# Substitutions in a minibinder against 8-oxo-dGTP diphosphatase

Target, a bacterial 8-oxo-dGTP diphosphatase: MKRKGCSIIFINDDHQVLLFLRDNIPTIPFPNMWDVPGGHVEPDETPERCIVREMQEEMELELKEFSLFSVMEFPDRIEYTFWKKSNLDIEQITLHEGQCLKWFDRNEIEKMELAMGFNEILDAFFSEAPFIDDTTIR

Starting minibinder: MIRYIRRLDDEGLTIIGTDEDIESDDGDGKVRITFTRNEDGSWSWTQKGKLRAETDADRARLTALAEEMAETEDPVSVIEKIVELLEEIRERAQ

Predicted complex (target, then binder):
């Protein structure tokens, strides 16, 4: 059985998603690359508990009211990706892992190579656009 | 290979899988399992495509997981069980 990963896509009112820049340390995977917040699911931990724990540890965020977007298999893991509409003020966030946080729109992300294979997940996210309110359809 | 789950909401859950050992009726090389929430609050499931090692017992387990979805306070936990079942079927085909 492959290991499990957890991640979360925060999407704001401008349809940007929150990424963090991984530490520039040559001995870690994907150094100095943009990544989606998340982590490894621990033994006896669910992916939902994992993303709550990781957001508290990495950013001091008490994560509530989020949804599952995707479960996707990679060669190294099965990734559980959650999502939430949120207009986080990144200047108010205490970041404990990584270099910085930044909001990116779809066009910017399409020109980037993200860590951990997240281009595929984000391509699906923007294509399916679960954050668009269908009640605005005439 | 499990490619993604569409979101879980009151309307349903769709799992789309690609497995090296699959049979597919639609020709795209994917298995699609859809769990649907019925008007009475129960869940049912349908499948397009078939995993090579899939048995009647596996399909009975999917039915039991749909019943668990209807009663659970932790739907992601049930989704984990569904994913693990799909991994087991794939490993038996090895």
């Amino acid at each position: 059985m492959k290991r499990k990963g957890c991640s979360i896509i925060f999407i704001n009112d401008d349809h940007q998603v929150l990424l963090f820049l991984r530490d520039n340390i040559p001995t870690i995977p994907f150094p100095n690359m943009w990544d989606v917040p998340g982590g490894h699911v621990e033994p006896d931990e669910t992916p939902e508990r994992c993303i709550v724990r990781e957001m508290q540890e990495e950013m001091e965020l008490e994560l509530k009211e989020f949804s599952l977007f995707s479960v996707m298999e990679f060669p190294d893991r099965i990734e559980y990706t959650f999502w939430k509409k949120s207009n986080l003020d990144i200047e108010q966030i205490t970041l404990h892992e990584g270099q910085c946080l930044k909001w990116f729109d779809r066009n910017e992300i399409e020109k980037m190579e993200l860590a951990m294979g997240f281009n595929e997940i984000l391509d699906a996210f923007f294509s399916e656009a679960p954050f668009i309110d269908d009640t605005t359809i005439r | 290979m499990i490619r993604y789950i569409r979101r879980l909401d009151d309307e349903g859950l769709t799992i789309i899988g690609t497995d090296e050992d699959i049979e597919s009726d639609d020709g795209d090389g994917k298995v699609r399992i859809t769990f649907t929430r019925n008007e009475d609050g129960s869940w049912s499931w349908t499948q397009k495509g078939k995993l090579r090692a899939e048995t009647d017992a596996d399909r009975a387990r999917l039915t039991a997981l749909a019943e668990e979805m209807a009663e659970t306070e932790d739907p992601v936990s049930v989704i984990e069980k569904i994913v693990e079942l799909l991994e087991e079927i794939r490993e038996r085909a090895q």

All structures and outcomes here come from comparing computed models of the complex, and none is measured.

## I79L

Binder I79, in helix 2, rests against target L68. With I79L, the binder is predicted to bind far less avidly than its parent, the starting design.

The new design cannot be placed reliably on the target, so its contacts are unknown. Both residues are hydrophobic and equal in size, which suggests that the branching of isoleucine matters. I79 stays.

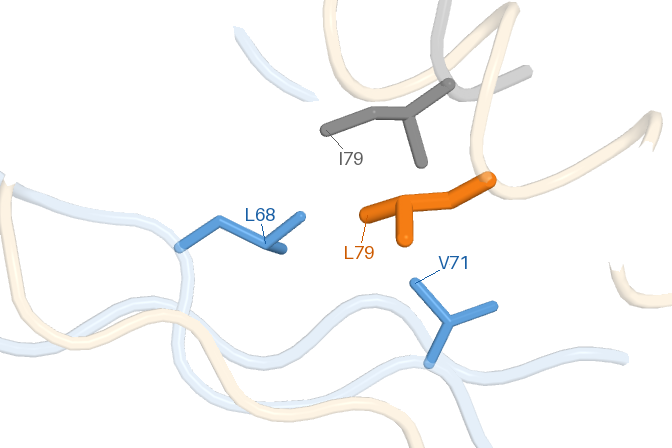
I79L beside target L68 and V71, with the old side chain gray, the new one orange and target residues blue. These views use one predicted model apiece and draw its polar contacts as dashes; the text follows the consensus of the predictions, so the two can differ.

## I2L and E80V

Binder I2, in the N-terminal loop, hydrogen-bonds through its backbone to target E73, while E80 in helix 2 forms a salt bridge with target K4 and touches P47 and Y80. When I2L and E80V are made together, predicted binding goes up.

L2 only grazes target M72, and V80 sits against target P47. Binder E91 reaches target M1, and a like-charge contact between binder E87 and target E73 disappears. A nonpolar residue may suit the proline ring better than glutamate does, although neither substitution is isolated. This design becomes the parent.

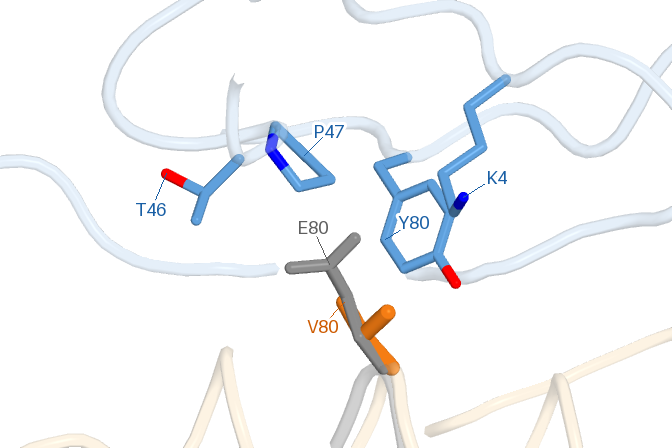
E80V with target K4, T46, P47 and Y80.

## R3Y and V80I

Binder R3, in strand 1, lightly touches target V71 and M72, and V80 contacts target P47. The predicted effect of R3Y with V80I, judged against the parent, is a reduction in binding.

Y3 pairs its backbone with target V71, and I80 moves onto target E48 and F82. Among other changes, binder I79 leaves target L68 and binder E87 again approaches target E73. These costs may outweigh the new contacts, and the parent is kept.

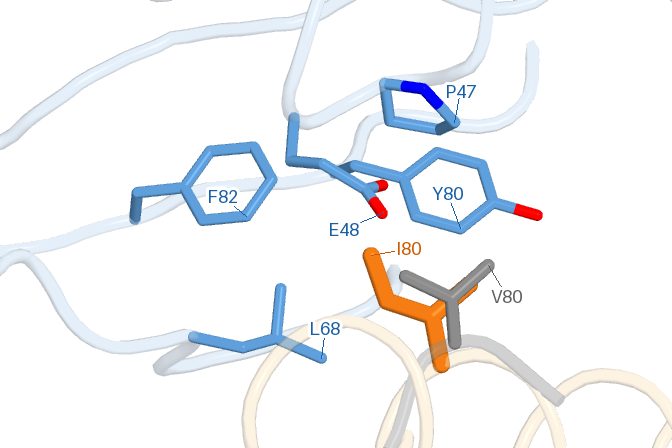
V80I with target P47, E48, L68, Y80 and F82, the parent overlaid on the new pose.

## R3I and V80F

The same binder positions, R3 near target V71 and M72 and V80 on target P47, now become isoleucine and phenylalanine. In the model, the pair appears to impair binding severely.

I3 makes a backbone hydrogen bond with target E73, and F80 lies against target K4, P47 and Y80. The binder shifts, and its V76 loses target F82. The ring may be too bulky here, though R3I could share the cost. Neither substitution is kept.

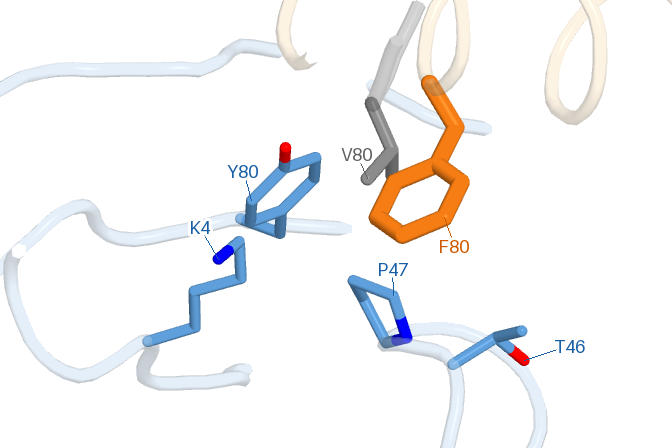
V80F with target K4, T46, P47 and Y80.

## L2S

Binder L2, in the loop, has only a glancing contact with target M72. The predicted affinity with L2S shows no real departure from the parent.

S2 brushes target M72 and E73, and binder E84 gains packing against target K4. The leucine side chain therefore seems to contribute little. The parent retains L2.

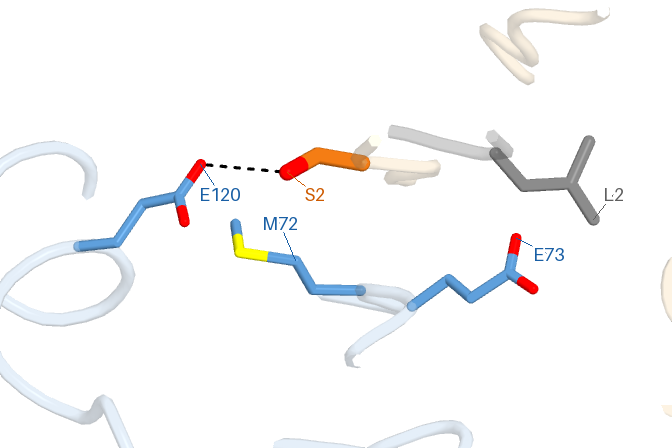
L2S with target M72, E73 and E120, the parent overlaid on the new pose.

## E87F

Binder E87, in helix 2, scarcely reaches target M1 and I78. Due to E87F, the modelled interaction is reinforced.

F87 settles against target V71 and I78. The binder repositions, bringing its I5 onto target E128 and its E84 onto target Y80, while its I79 leaves target L68. An aromatic ring probably covers the two aliphatic target residues better than a carboxylate can. E87F is carried forward.

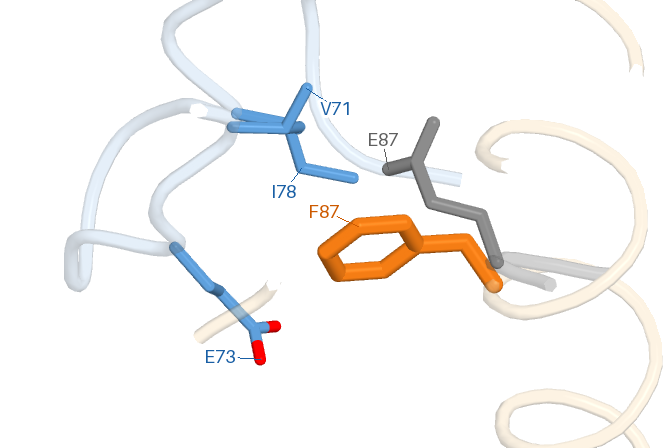
E87F with target V71, E73 and I78, the parent overlaid on the new pose.

## R7W

Binder R7, in strand 1, has no consistent partner on the target. With R7W, the binder is expected to bind less avidly.

W7 only skims target L68, and the binding orientation changes. The large ring may disturb the fit without burying enough surface to compensate. R7 is retained.

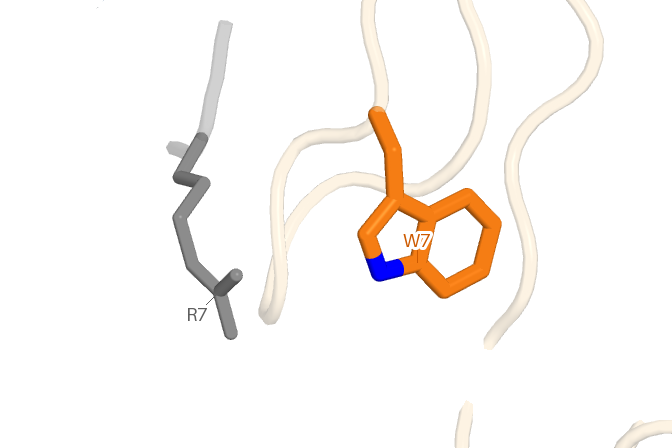
R7W with the parent overlaid on the new pose and no target residue close enough to draw.

## R90Y

Binder R90, in helix 2, forms a salt bridge with target E73. When R90Y is introduced, predicted binding goes down.

Y90 finds no lasting contact. Binder F87 loses target I78, although binder Y4 gains target S70. The likely cost is the charge pair, which neutral tyrosine cannot replace, and R90 stays.

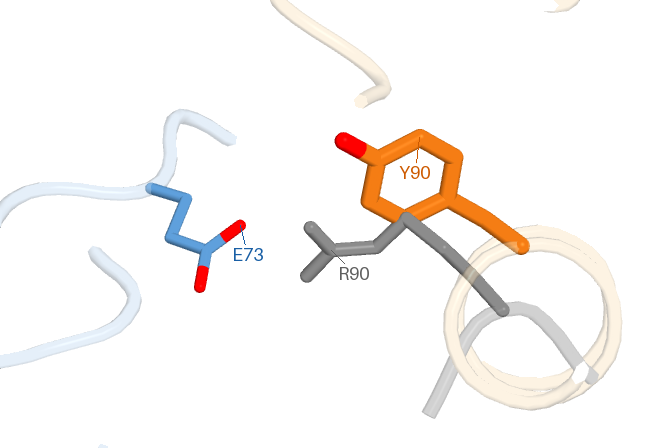
R90Y with target E73.

## G12M

Binder G12 lies in strand 2 and makes no stable contact with the target. Relative to the parent, the computed effect of G12M is a large reduction in binding.

M12 does not engage the target either, but the binder moves. Despite a new salt bridge from binder R6 to target E128, binder V76 loses target F66, and target E48 trades its hydrogen bond with binder S77 for proximity to the acidic binder D74. A side chain in place of glycine may act indirectly by distorting the fold. The parent is unchanged.

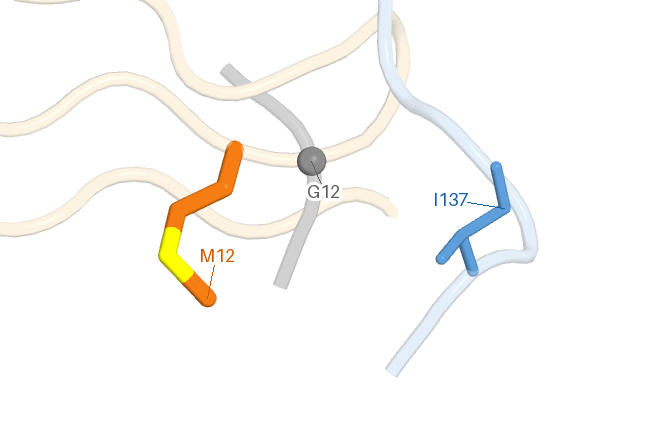
G12M with target I137.

## I5K and R7I

In binder strand 1, I5 leans on target E128 and R7 has no regular contact. Together, I5K and R7I appear to impair predicted binding.

K5 keeps the packing and adds a salt bridge with target E128, while I7 remains unengaged. Binder V80 loses target Y80. An added charge pair evidently need not give a net gain, though the two effects cannot be separated. Both substitutions are dropped.

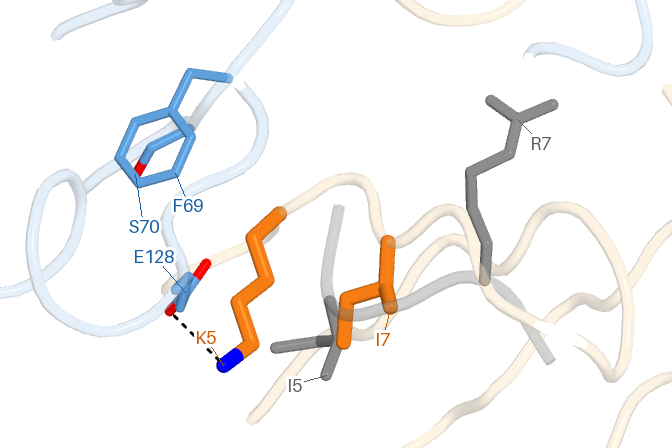
I5K and R7I with target F69, S70 and E128, the parent overlaid on the new pose.

## L8I and E84L

Binder L8, in strand 1, grazes target I137, while E84 in helix 2 forms a salt bridge with target K4 and lies against Y80. Predicted affinity with L8I and E84L shows a steep decline from the parent.

No dependable arrangement of the complex emerges. Leucine cannot pair with a lysine charge, which may explain the decline, but L8I could also contribute. The parent stands.

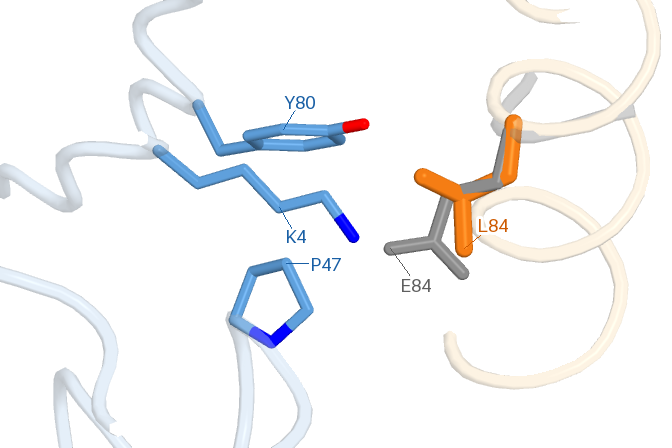
E84L with target K4, P47 and Y80.

## M1Y and V76W

Binder M1, in the loop, has no settled contact, whereas V76 in helix 2 nestles against target F66 and F82. Due to M1Y and V76W, the predicted interaction is badly undermined.

Y1 touches target E120, and W76 spreads over target T46, E48, L68, Y80 and F82. The binder shifts, separating its S77 from target E48 and its V80 from target F82. Tryptophan may gain its broad contact by displacing the helix, although it is not tested alone. Neither substitution is kept.

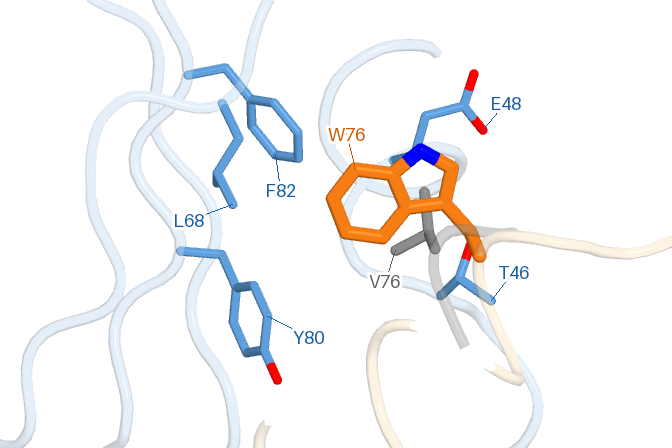
V76W with target T46, E48, L68, Y80 and F82, the parent overlaid on the new pose.

## R37Q and E84D

Binder R37, in strand 3, has no persistent target contact, and E84 engages target K4 and Y80. The modelled effect of R37Q with E84D is a reduction in binding.

Q37 stays unengaged. D84 keeps both the salt bridge and the packing, and adds a hydrogen bond to target Y80. These contacts do not explain the loss, and the parent is retained.

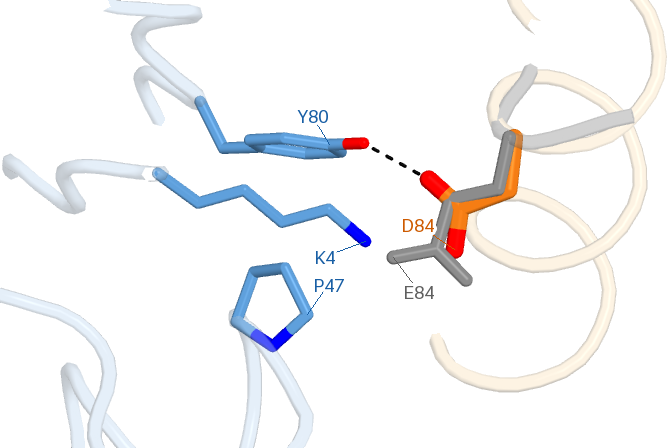
E84D with target K4, P47 and Y80.

## V76Y

Binder V76 sits against the rings of target F66 and F82. When V76Y is made alone, predicted binding drops sharply.

Y76 contacts target L68 instead, while binder S77 loses target E48 and binder V80 loses target F82. The same two losses accompany tryptophan, suggesting that a large aromatic residue here unseats its neighbours. V76 stays.

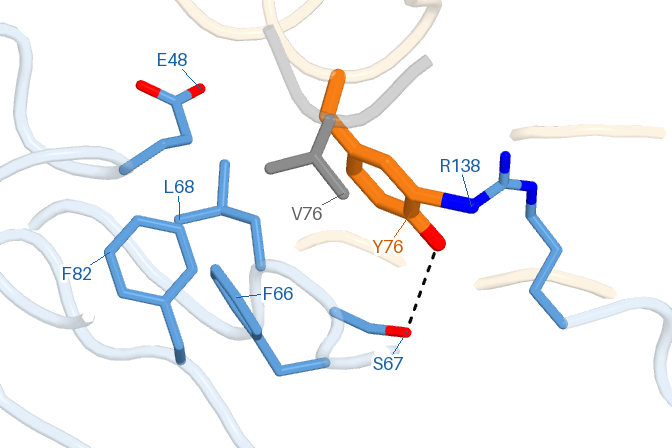
V76Y with target E48, F66, S67, L68 and F82.

## N38Y

Binder N38, in strand 3, has no steady partner on the target. Judged against the parent, the predicted effect of N38Y is a large reduction in binding.

The binder's position becomes uncertain, leaving no contacts to explain the result. An effect on its own fold is possible. N38 is kept.

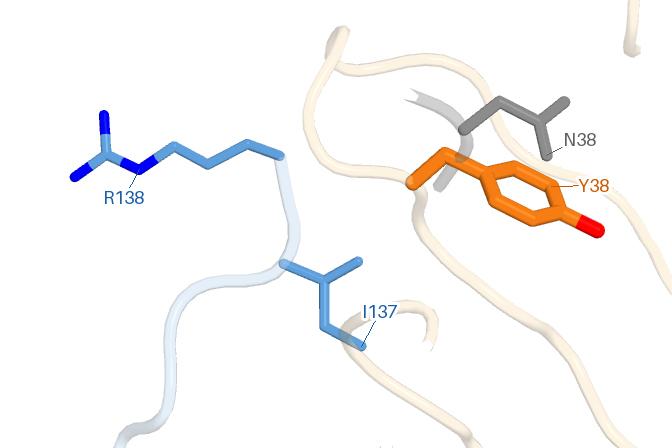
N38Y overlaid on the parent's pose, with target I137 and R138.

## Y4I and V83M

Binder Y4, in strand 1, lightly touches target F69, and V83 in helix 2 rests on target V71. In the model, Y4I with V83M appears to impair binding greatly.

I4 forms a backbone hydrogen bond with target V71, which M83 also contacts. The binder shifts, and its V76, S77 and V80 lose target F66, E48 and F82, respectively. The longer methionine may lever the helix out of place, but Y4I could also be responsible. Both are set aside.

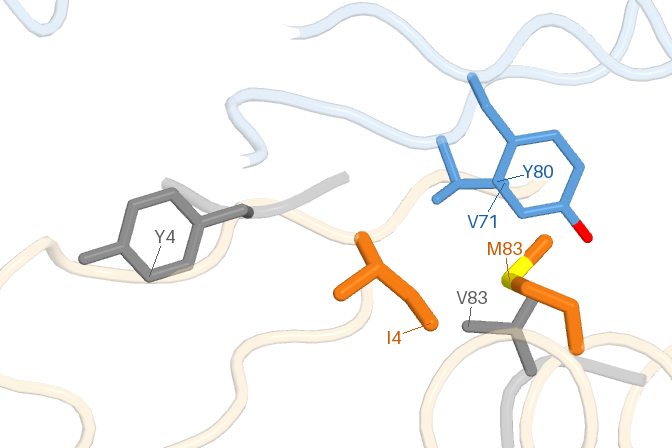
Y4I and V83M with target V71 and Y80, the parent overlaid on the new pose.

## V80S

In the current parent, binder V80 fits against target P47, Y80 and F82. Computed affinity with V80S falls far below that of the parent.

S80 keeps only a marginal contact with target Y80. The binder moves, its V76 losing target F66 and its S77 losing the hydrogen bond to target E48. Serine is probably too small and polar for this largely nonpolar patch. V80 remains.

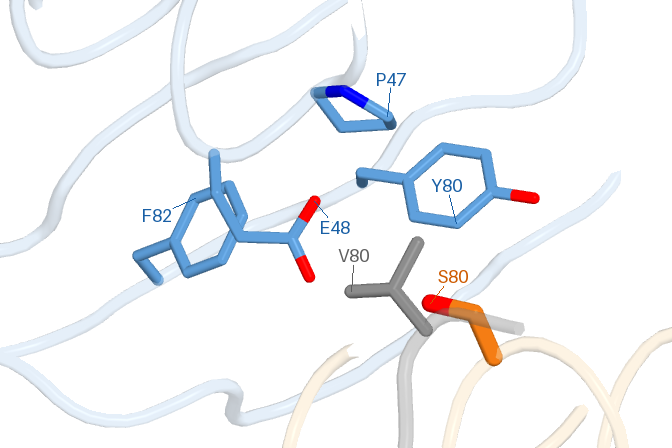
V80S with target P47, E48, Y80 and F82.

## R6I

Binder R6, in strand 1, makes no sustained contact with the target. Due to R6I, the predicted interaction is strongly reinforced.

I6 lies against target L68, F69 and S70 and forms a backbone hydrogen bond with F69. Binder L2 gains a backbone hydrogen bond to target E73, and binder V76 and I79 reach target S67 and L68, although binder V80 loses target Y80. Isoleucine is hydrophobic and favors β structure, so it probably helps strand 1 pair with the target strand. This design becomes the parent.

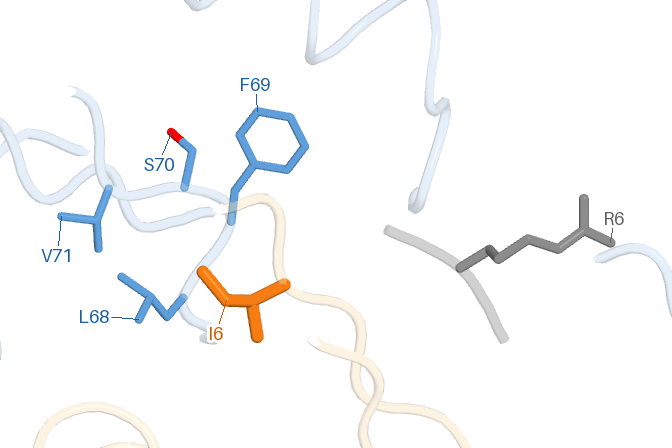
R6I with target L68, F69, S70 and V71, the parent overlaid on the new pose.

## E84D

Binder E84 now forms a salt bridge with target K4, and both touches and hydrogen-bonds to target Y80. With E84D, the binder is predicted to bind much as before.

D84 keeps the contacts with target Y80 but loses the salt bridge, and binder V76 leaves target S67. The salt bridge thus seems dispensable in this parent. R37Q may account for the earlier paired result, but the parents differ, so this is uncertain. E84 is retained.

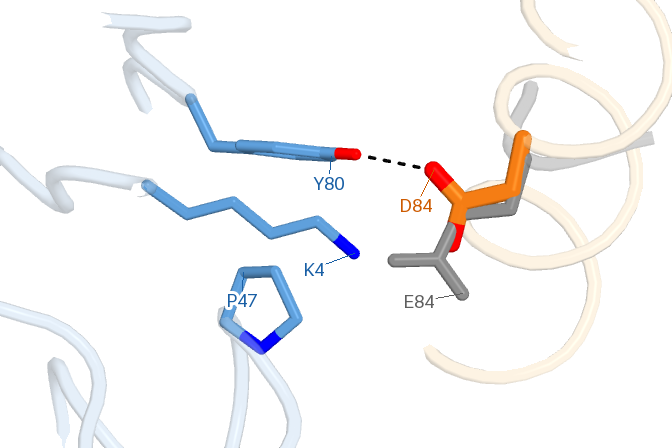
E84D beside target K4, P47 and Y80.

## Final design: I2L, R6I, E80V and E87F

The best design carries these four substitutions. Its interface is modelled with confidence, and its predicted binding is far better than that of the starting design.

Final sequence: MLRYIIRLDDEGLTIIGTDEDIESDDGDGKVRITFTRNEDGSWSWTQKGKLRAETDADRARLTALAEEMAETEDPVSVIVKIVELLFEIRERAQ

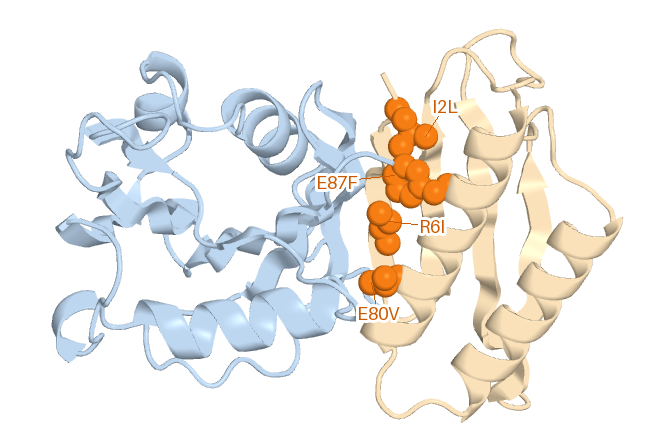
The final complex, with the target pale blue, the binder pale orange and side chains that differ from the start as orange spheres.

## What this target wants from a binder

The predictions favor a binder that lays a strand along target L68 to E73, with backbone hydrogen bonds from binder positions 2, 4 and 6 to target E73, V71 and F69. A hydrophobic, β-branched residue at binder position 6 gives the largest predicted gain, whereas position 2 accepts leucine or serine.

On binder helix 2, they favor compact nonpolar residues at 76 and 80, which flank target F82, along with isoleucine at 79 against target L68 and an aromatic ring at 87 over target V71 and I78. Binder V83 also rests on target V71. Polar contacts border this surface: binder S77 with target E48, an acidic residue at 84 with target Y80, and a positive charge at 90 with target E73.

The models disfavor large aromatic residues at binder position 76, serine at 80, leucine at 79 and loss of the charge at 90. Larger residues at 80 and leucine at 84 also fare poorly, though only paired substitutions test them. Positions without steady target contacts are not necessarily free to vary, since R7W, G12M and N38Y each lower predicted binding.